The binder covers a surface of a clostridial sporulation protein made mostly of strands, with loops at the edge. Valine, isoleucine and aromatic side chains offer nonpolar packing there, while several glutamates offer partners for hydrogen bonds and salt bridges.

Target: MRLYDEILKKLGGGESELAAGARYTVLPGRGGYFQGVKTVSEFSPERVILCFRRAVLEIEGCNFTVEKYCDGDLELSGKILCIKLSEG

Starting antibody Fv: VH: EVQLVESGGGLVQPGGSLRLSCVASGFYFRYSEMNWVRQAPGKGLEWLSYINRDSSTIYYADSVKGRFTISRDNAKNSMYLQMNSLRAEDTAVYYCVRNELFLVGGRFFDIMLSWGQGTLVTVSS VL: DIVMTQSPLSLPVTPGEPASISCRSSQSLLDDGANYLDWYLQKPGQSPQLLIYLASNRASGVPDRFSGSGSGTDFTLKISRVEAEDVGVYYCMQSLGLPTFGQGTRLEIK

Here is the predicted structure of the unmutated complex.
């Protein structure tokens, strides 16, 4: 089932070819889940930078801690205040 | 796939200068911390220099401080090593090396992970 | 500079047998619960590759026959059963200060 890839295709404008992309879920006040992370470029209590295959997320907030990071899946706890997407 | 390709090595006379380049691909170079490391023929590894993502933090080994200058051009996905006042003991293979953050015990640590193939510099009369 | 001293410098090993390499630092590498000691392997004709980071953590793709241990000033890399592909020079490196490497240990099959 490739529903996420179909949604990404519509947002990215590509035709029929499914791309493995960044997927994330934000839980307001609690943190978030991030899938497809290639590297963690910065991690502090106030700022996290995650690099994906074709995107970079710059995440600002407070009280960030990592609960889990394996196989490209990162579970972030803390309060997310801003997510900036660049290079897509 | 991460790739680091050094170039600019060659034969140079003592007292001369040479500029090495490292071209990166397969990752977001502008968010990376980078190093130069060298290895004299038949000898061990020697770390030389570090540069952070925006060039605001730069370190040098004492053996090259004042003679070598590290720099980067994030628009070109490239790092450079300008080598001046070269000496016979600078003869070595020069590697560019990329750091990556690793999670250990709930903390992230900056670890030298990816190495290029190296470029040979020979300083000889 | 923190001086890193490896022993032995040459290590001939029979295939299938264990190997052990020692690395000693001139000052403690333990800081805030972490040991800033990494191990690299340089196979013949290749660039160095990371084996172990922070004394005991295996890098991705490194076989579990490699293990690292130690703390403070004394560290050990062990290979439980040496294979032909393990030939090369092993380097320890400290990253507590400006990085410095040990002299290297050449592992050879006899």
């Amino acid at each position: 089932m490739r529903l996420y890839d179909e949604i990404l295709k519509k947002l990215g404008g590509g035709e029929s070819e499914l791309a493995a992309g960044a997927r994330y879920t934000v839980l307001p006040g609690r943190g978030g889940y991030f899938q497809g992370v290639k590297t963690v470029s910065e991690f502090s209590p106030e700022r996290v930078i995650l690099c994906f295959r074709r995107a970079v997320l710059e995440i600002e907030g407070c009280n960030f801690t990592v609960e889990k990071y394996c196989d490209g899946d990162l579970e972030l706890s803390g309060k997310i205040l801003c997510i900036k997407l660049s290079e897509g | 796939e991460v790739q680091l390709v050094e170039s600019g090595g060659g034969l140079v006379q003592p007292g001369g200068s040479l500029r090495l380049s490292c071209v990166a691909s397969g990752f977001y170079f502008r968010y990376s911390e980078m190093n130069w490391v060298r290895q004299a023929p038949g000898k061990g590894l020697e770390w030389l220099s570090y540069i952070n993502r925006d060039s605001s933090t730069i370190y040098y080994a004492d053996s090259v401080k004042g003679r070598f200058t590290i720099s980067r051009d994030n628009a070109k996905n490239s790092m450079y090593l300008q080598m001046n006042s070269l000496r016979a003991e600078d003869t070595a293979v020069y590697y560019c090396v990329r750091n990556e953050l690793f999670l250990v015990g709930g903390r992230f640590f900056d670890i030298m992970l990816s190495w290029g193939q190296g470029t040979l510099v020979t300083v000889s009369s | 500079d923190i001086v890193m001293t490896q022993s032995p410098l040459s290590l001939p090993v029979t295939p299938g047998e264990p190997a052990s390499i020692s690395c000693r630092s001139s000052q403690s590498l333990l800081d805030d619960g972490a040991n800033y000691l990494d191990w690299y392997l340089q196979k013949p004709g290749q660039s160095p590759q990371l084996l172990i980071y922070l004394a005991s953590n295996r890098a991705s793709g490194v076989p579990d026959r490699f293990s690292g241990s130690g703390s403070g000033t004394d560290f050990t890399l062990k290979i439980s059963r040496v294979e032909a592909e393990d030939v090369g020079v092993y380097y320890c490196m400290q990253s507590l200060g400006l990085p410095t490497f040990g002299q290297g240990t050449r592992l050879e099959i006899k």

Numbering runs sequentially along each chain, and binder residues are marked VH or VL. All structures here are modeled, so every effect on binding is a prediction.

At the start, CDR-H1 lies over target Ile49, Cys51 and Val56, CDR-H2 meets Ser41 and Glu42, and CDR-H3 covers Val40, Phe43, Val66 and Tyr69. Each design is built from and compared with the reference, the best design so far.

## Design 1

VH R53E/R98G/F108W is a large predicted loss. In the reference, VH Arg53 pairs with target Glu42, and VH Phe108 packs against target Val40, Phe43, Val66 and Tyr69. The variant cannot be placed reliably, so charge repulsion and an oversized ring are only possible explanations.

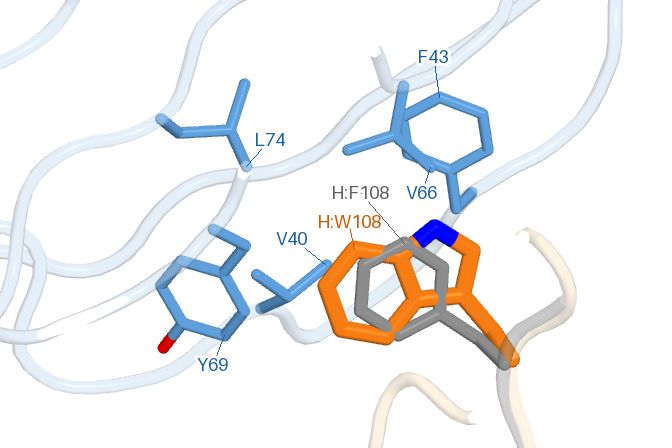
VH F108W overlaid on the reference pose near target Val40, Phe43, Val66 and Tyr69, with the old side chain gray, the new orange and target residues blue. Only one of the repeated predictions is pictured each time, with dashes for its possible hydrogen bonds; a bond that most other predictions lack is treated as absent in the text.

## Design 2

VH Y28A/Y31F/R98S is inferior by the score. VH Ala28 gives up tyrosine's packing and its hydrogen bonds to the backbone of target Arg54 and Ala55. VH Phe31 still packs but lacks the hydroxyl to bond with target Glu58. Either loss could contribute.

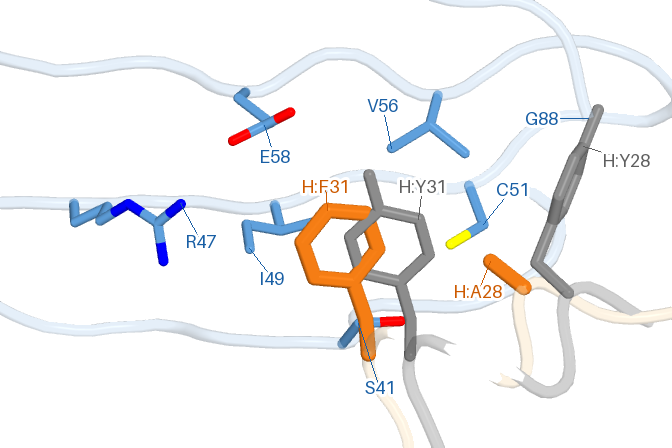
VH Y28A/Y31F near target Ile49, Cys51, Val56 and Glu58.

## Design 3

VH L103S/F108E is computed to be strongly unfavorable. Both original side chains rest on target Val66 and Tyr69. No dependable pose emerges, plausibly because a small polar group and a carboxylate cover nonpolar surface poorly.

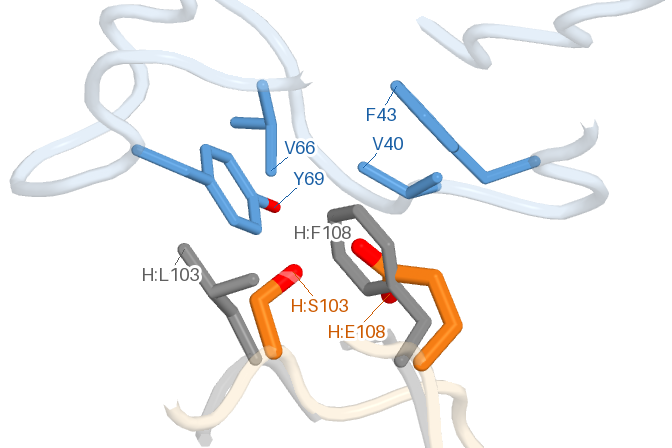
VH L103S/F108E overlaid on the reference pose near target Val40, Phe43, Val66 and Tyr69.

## Design 4

VH Y28W/R98K is a predicted gain and becomes the reference. VH Trp28 keeps tyrosine's packing partners, extends to target Glu87 and Gly88, and bonds to the backbone of Phe52 instead of Arg54 and Ala55. VH residue 98 only grazes target Thr39 before and after, so the broader ring is the likelier cause.

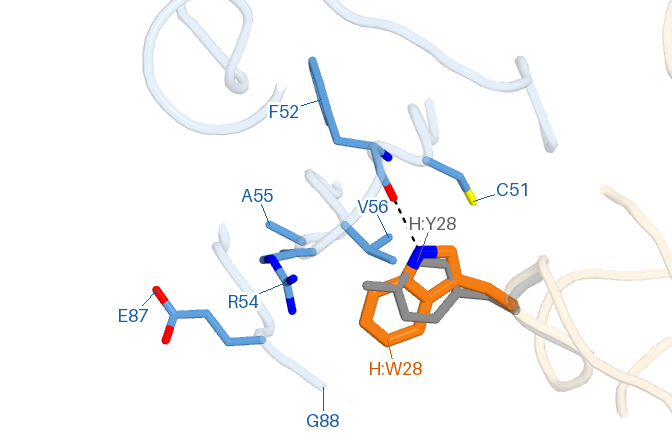
VH Y28W among target Cys51, Phe52, Val56, Glu87 and Gly88.

## Design 5

VH L103F/G106K with VL D32N is superior by the score, and all three substitutions carry forward. VH Phe103 retains packing on target Val66 and Tyr69 and adds Lys68. Where glycine only brushes target Val66, VH Lys106 forms a salt bridge with target Glu67. Both additions may help; VL residue 32 has no stable target contact in either form.

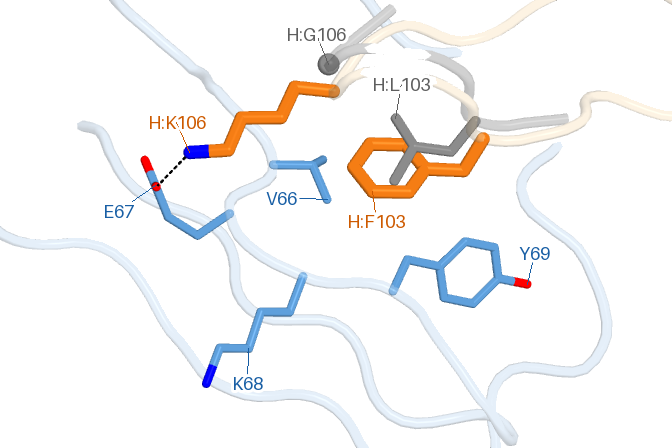
VH L103F/G106K beside target Val66, Glu67, Lys68 and Tyr69.

## Design 6

VH Y31R/R53M/L101F is far inferior by the score. It puts a charge where VH Tyr31 packs on nonpolar surface, removes the positive partner of target Glu42, and enlarges the side chain against target Val40. With the pose uncertain, these effects cannot be weighed.

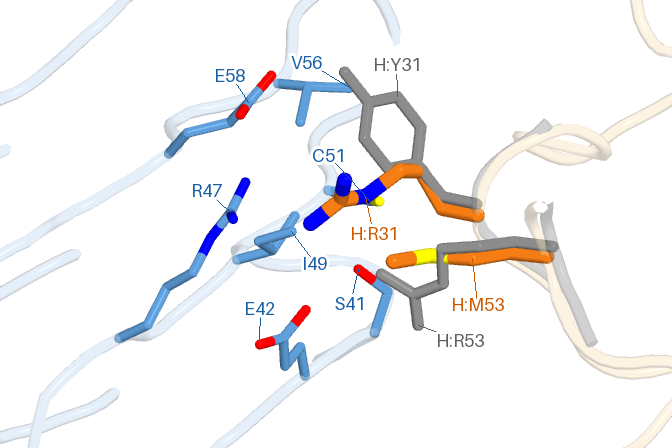
VH Y31R/R53M overlaid on the reference pose near target Glu42, Ile49 and Glu58.

## Design 7

VH L101V/F108Y brings a large predicted loss. Both original residues pack on target Val40, and the variant has no trustworthy placement. A shorter side chain and an added hydroxyl are modest changes, which suggests a closely fitted part of the interface.

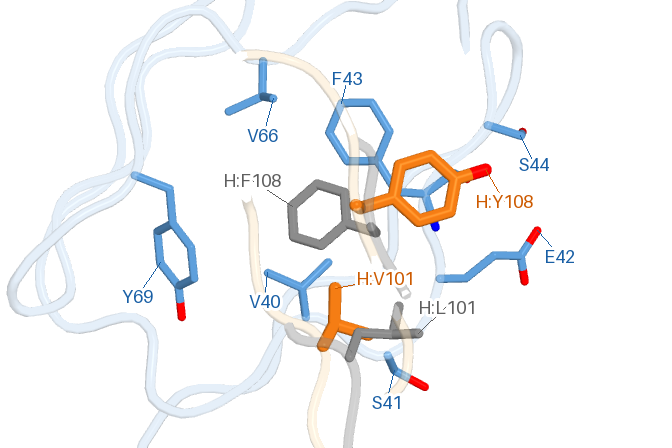
VH L101V/F108Y near target Val40, Glu42, Phe43 and Tyr69.

## Design 8

VH W28F/Y31V/F108Y is computed to be highly unfavorable. VH Phe28 and VH Val31 still pack, but the hydrogen bonds to target Phe52 and Glu58 disappear. VH Tyr108 bonds to the backbone of target Phe43 while losing its packing on Val40, Val66 and Tyr69. A new hydrogen bond need not repay what is lost around it.

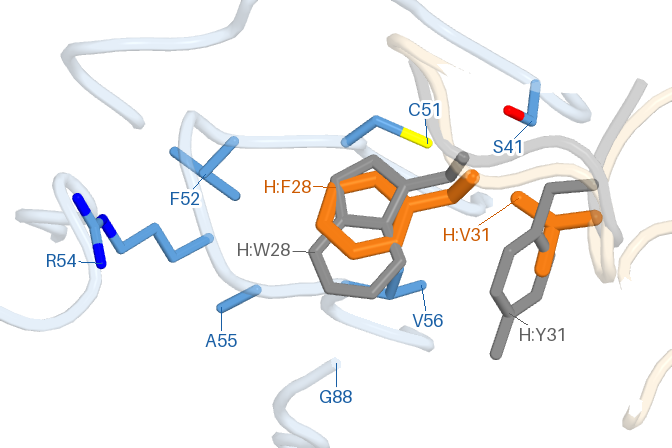
VH W28F/Y31V near target Ser41, Cys51, Phe52 and Val56.

## Design 9

VH E33S/K106G gives a predicted loss. Glycine removes the salt bridge to target Glu67, and VH Phe103 no longer packs on target Lys68. VH Ser33 and VH Arg53 also lose contact with target Ser41, so the missing bridge may be only part of the cause.

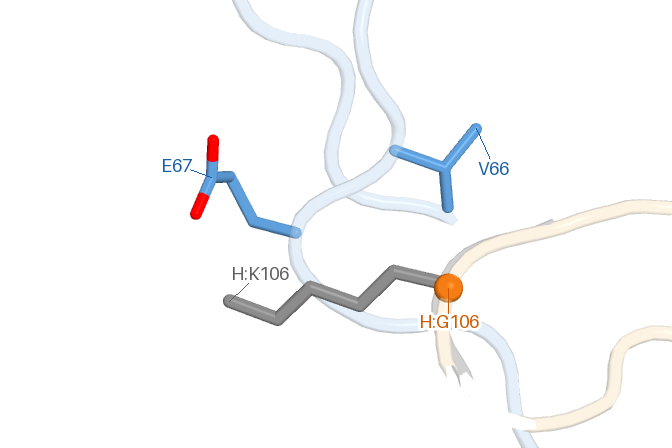
VH K106G beside target Val66 and Glu67.

## Design 10

VH Y31P/F103Y is inferior by the score. VH Pro31 packs only on target Ser41, abandoning Ile49, Cys51, Val56 and the bond to Glu58. VH Tyr103 keeps target Val66 and Tyr69 but loses Lys68. Reduced coverage at both sites probably contributes.

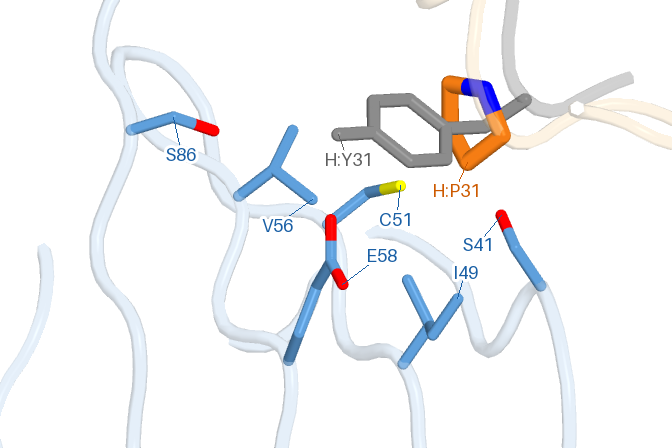
VH Y31P near target Ser41, Ile49, Val56 and Glu58.

## Design 11

With VH F103L/F108Y, the predicted loss is large. Neither new side chain packs on target Tyr69, and VH Leu103 also loses target Lys68. VH Tyr108 retains target Val40, Phe43 and Val66, which suggests that covering Tyr69 matters.

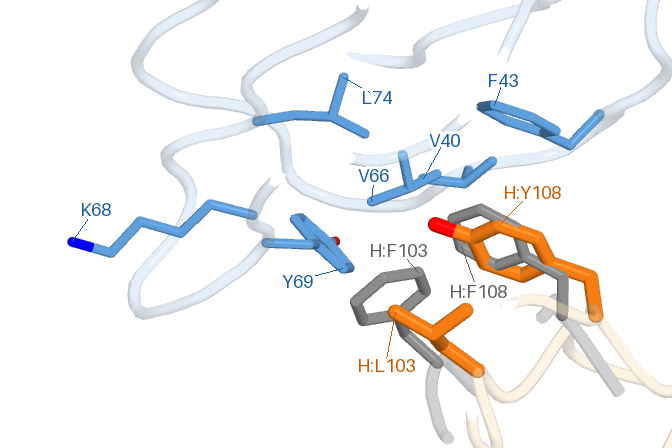
VH F103L/F108Y near target Phe43, Val66, Lys68 and Tyr69.

## Design 12

VH Y31P/R53Y is computed to be strongly unfavorable. Proline cannot reproduce tyrosine's hydrogen bond to target Glu58, and neutral VH Tyr53 cannot form a salt bridge with target Glu42. This reasoning rests on chemistry, since the modeled placement is unreliable.

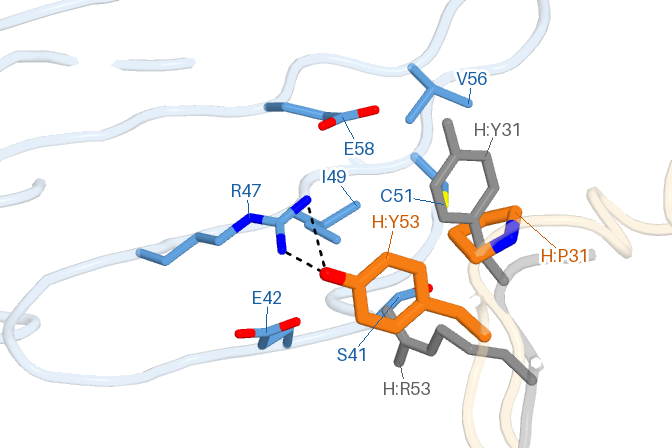
VH Y31P/R53Y near target Ser41, Glu42, Ile49 and Glu58.

## Design 13

VH Y31S/K106D/F108N is far inferior by the score. Two packing rings become small polar groups, and an acid replaces the lysine paired with target Glu67. Lost packing and repulsion are plausible, though there is no credible pose to check.

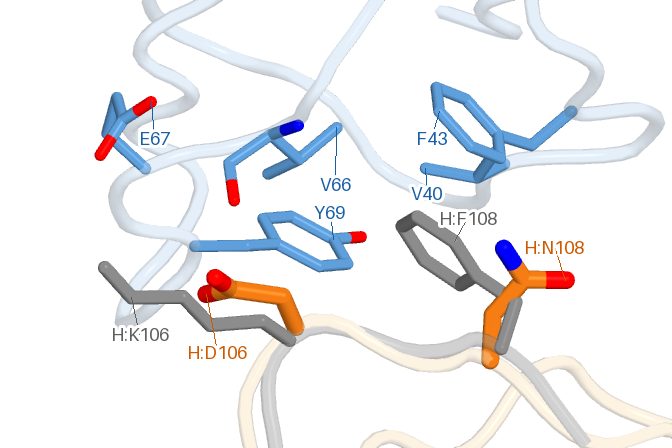
VH K106D/F108N overlaid on the reference pose near target Phe43, Val66, Glu67 and Tyr69.

## Design 14

VH N52S/R53K is computed to be favorable and becomes the reference. Like arginine, VH Lys53 pairs with target Glu42 and bonds to the backbone of Ser41. VH residue 52 has no lasting target contact in either form. The backbone of VH Tyr31 gains a hydrogen bond to target Ser41, while VH residues 53 and 101 stop packing on that serine. A local adjustment may help, but the contacts do not clearly explain the gain.

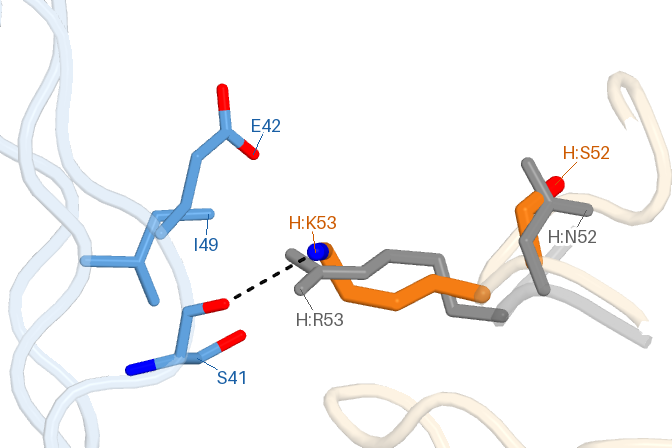
VH N52S/R53K near target Ser41, Glu42 and Ile49.

## Design 15

VH E33N/K98R is about level by the score, so the reference stays. VH residue 33 loses a glancing contact with target Ser41, and VH Arg98 gains one with target Thr39. VH Lys53 also loses its bond to target Ser41, with little apparent net effect.

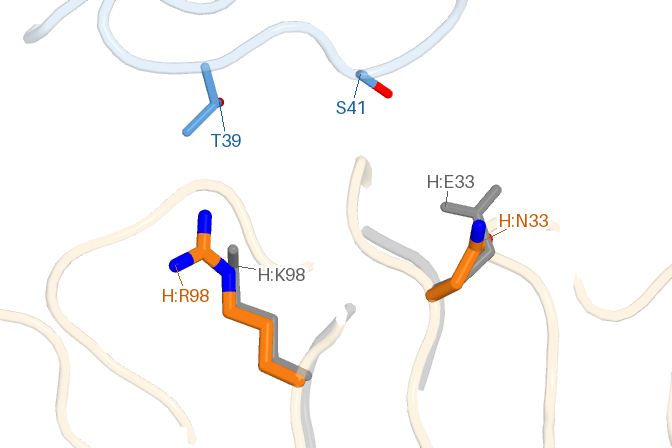
VH E33N/K98R near target Thr39 and Ser41.

## Design 16

VH K98R with VL D31S is computed to be roughly neutral and is not kept. VH Arg98 merely brushes target Thr39, and VL residue 31 makes no persistent target contact before or after. Both positions seem peripheral.

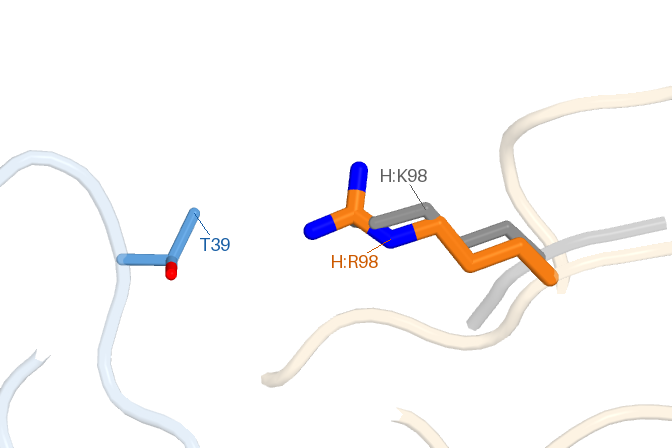
VH K98R beside target Thr39.

## Design 17

VH W28F/Y31N is a large predicted loss. VH Phe28 keeps tryptophan's packing partners but has no ring NH to bond with the backbone of target Phe52. VH Asn31 packs only on target Cys51, losing Ile49, Val56 and the bonds to Ser41 and Glu58. Both changes may contribute.

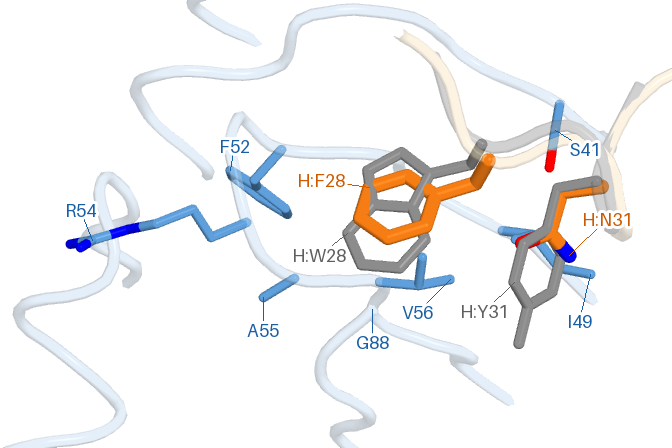
VH W28F/Y31N near target Ser41, Ile49, Phe52 and Val56.

## What the predictions favor

Design 14 is the best overall and far superior to the start by the score, with a confidently modeled interface. It carries VH Y28W/N52S/R53K/R98K/L103F/G106K and VL D32N.

Final design: VH: EVQLVESGGGLVQPGGSLRLSCVASGFWFRYSEMNWVRQAPGKGLEWLSYISKDSSTIYYADSVKGRFTISRDNAKNSMYLQMNSLRAEDTAVYYCVKNELFFVGKRFFDIMLSWGQGTLVTVSS VL: DIVMTQSPLSLPVTPGEPASISCRSSQSLLDNGANYLDWYLQKPGQSPQLLIYLASNRASGVPDRFSGSGSGTDFTLKISRVEAEDVGVYYCMQSLGLPTFGQGTRLEIK

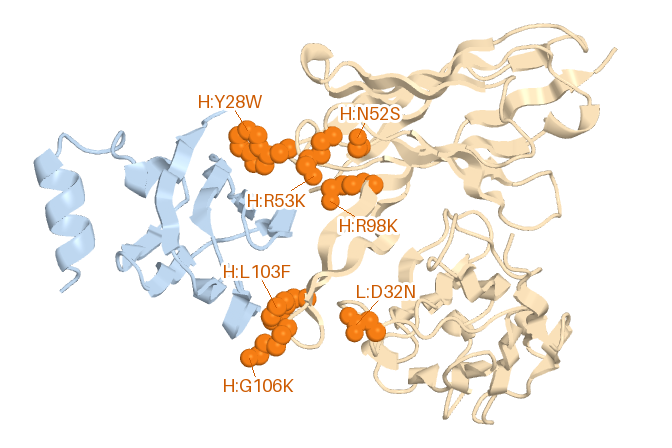
The final complex, with the target pale blue, the binder pale orange and side chains that differ from the start as orange spheres.

VH carries the modeled interface. Because substitutions always come in groups, the preference at each position is an inference.

Around target Cys51 and Val56, the predictions favor aromatic rings that also donate hydrogen bonds: VH Trp28 to the backbone of target Phe52, and VH Tyr31 to target Glu58. Across target Val40, Phe43, Val66 and Tyr69, they favor purely nonpolar side chains, namely VH Leu101, VH Phe103 and VH Phe108. They also favor positive charges at VH 53 and VH 106, facing target Glu42 and Glu67, with lysine at both in the best design. VH Glu100 packs on target Thr39 but is never varied.

The predictions argue against removing or reversing those positive charges, shrinking the CDR-H1 rings, or stripping their hydrogen bond donors. Above all, they favor keeping VH Phe108, since every design that replaces it, even with tyrosine, shows a large predicted loss.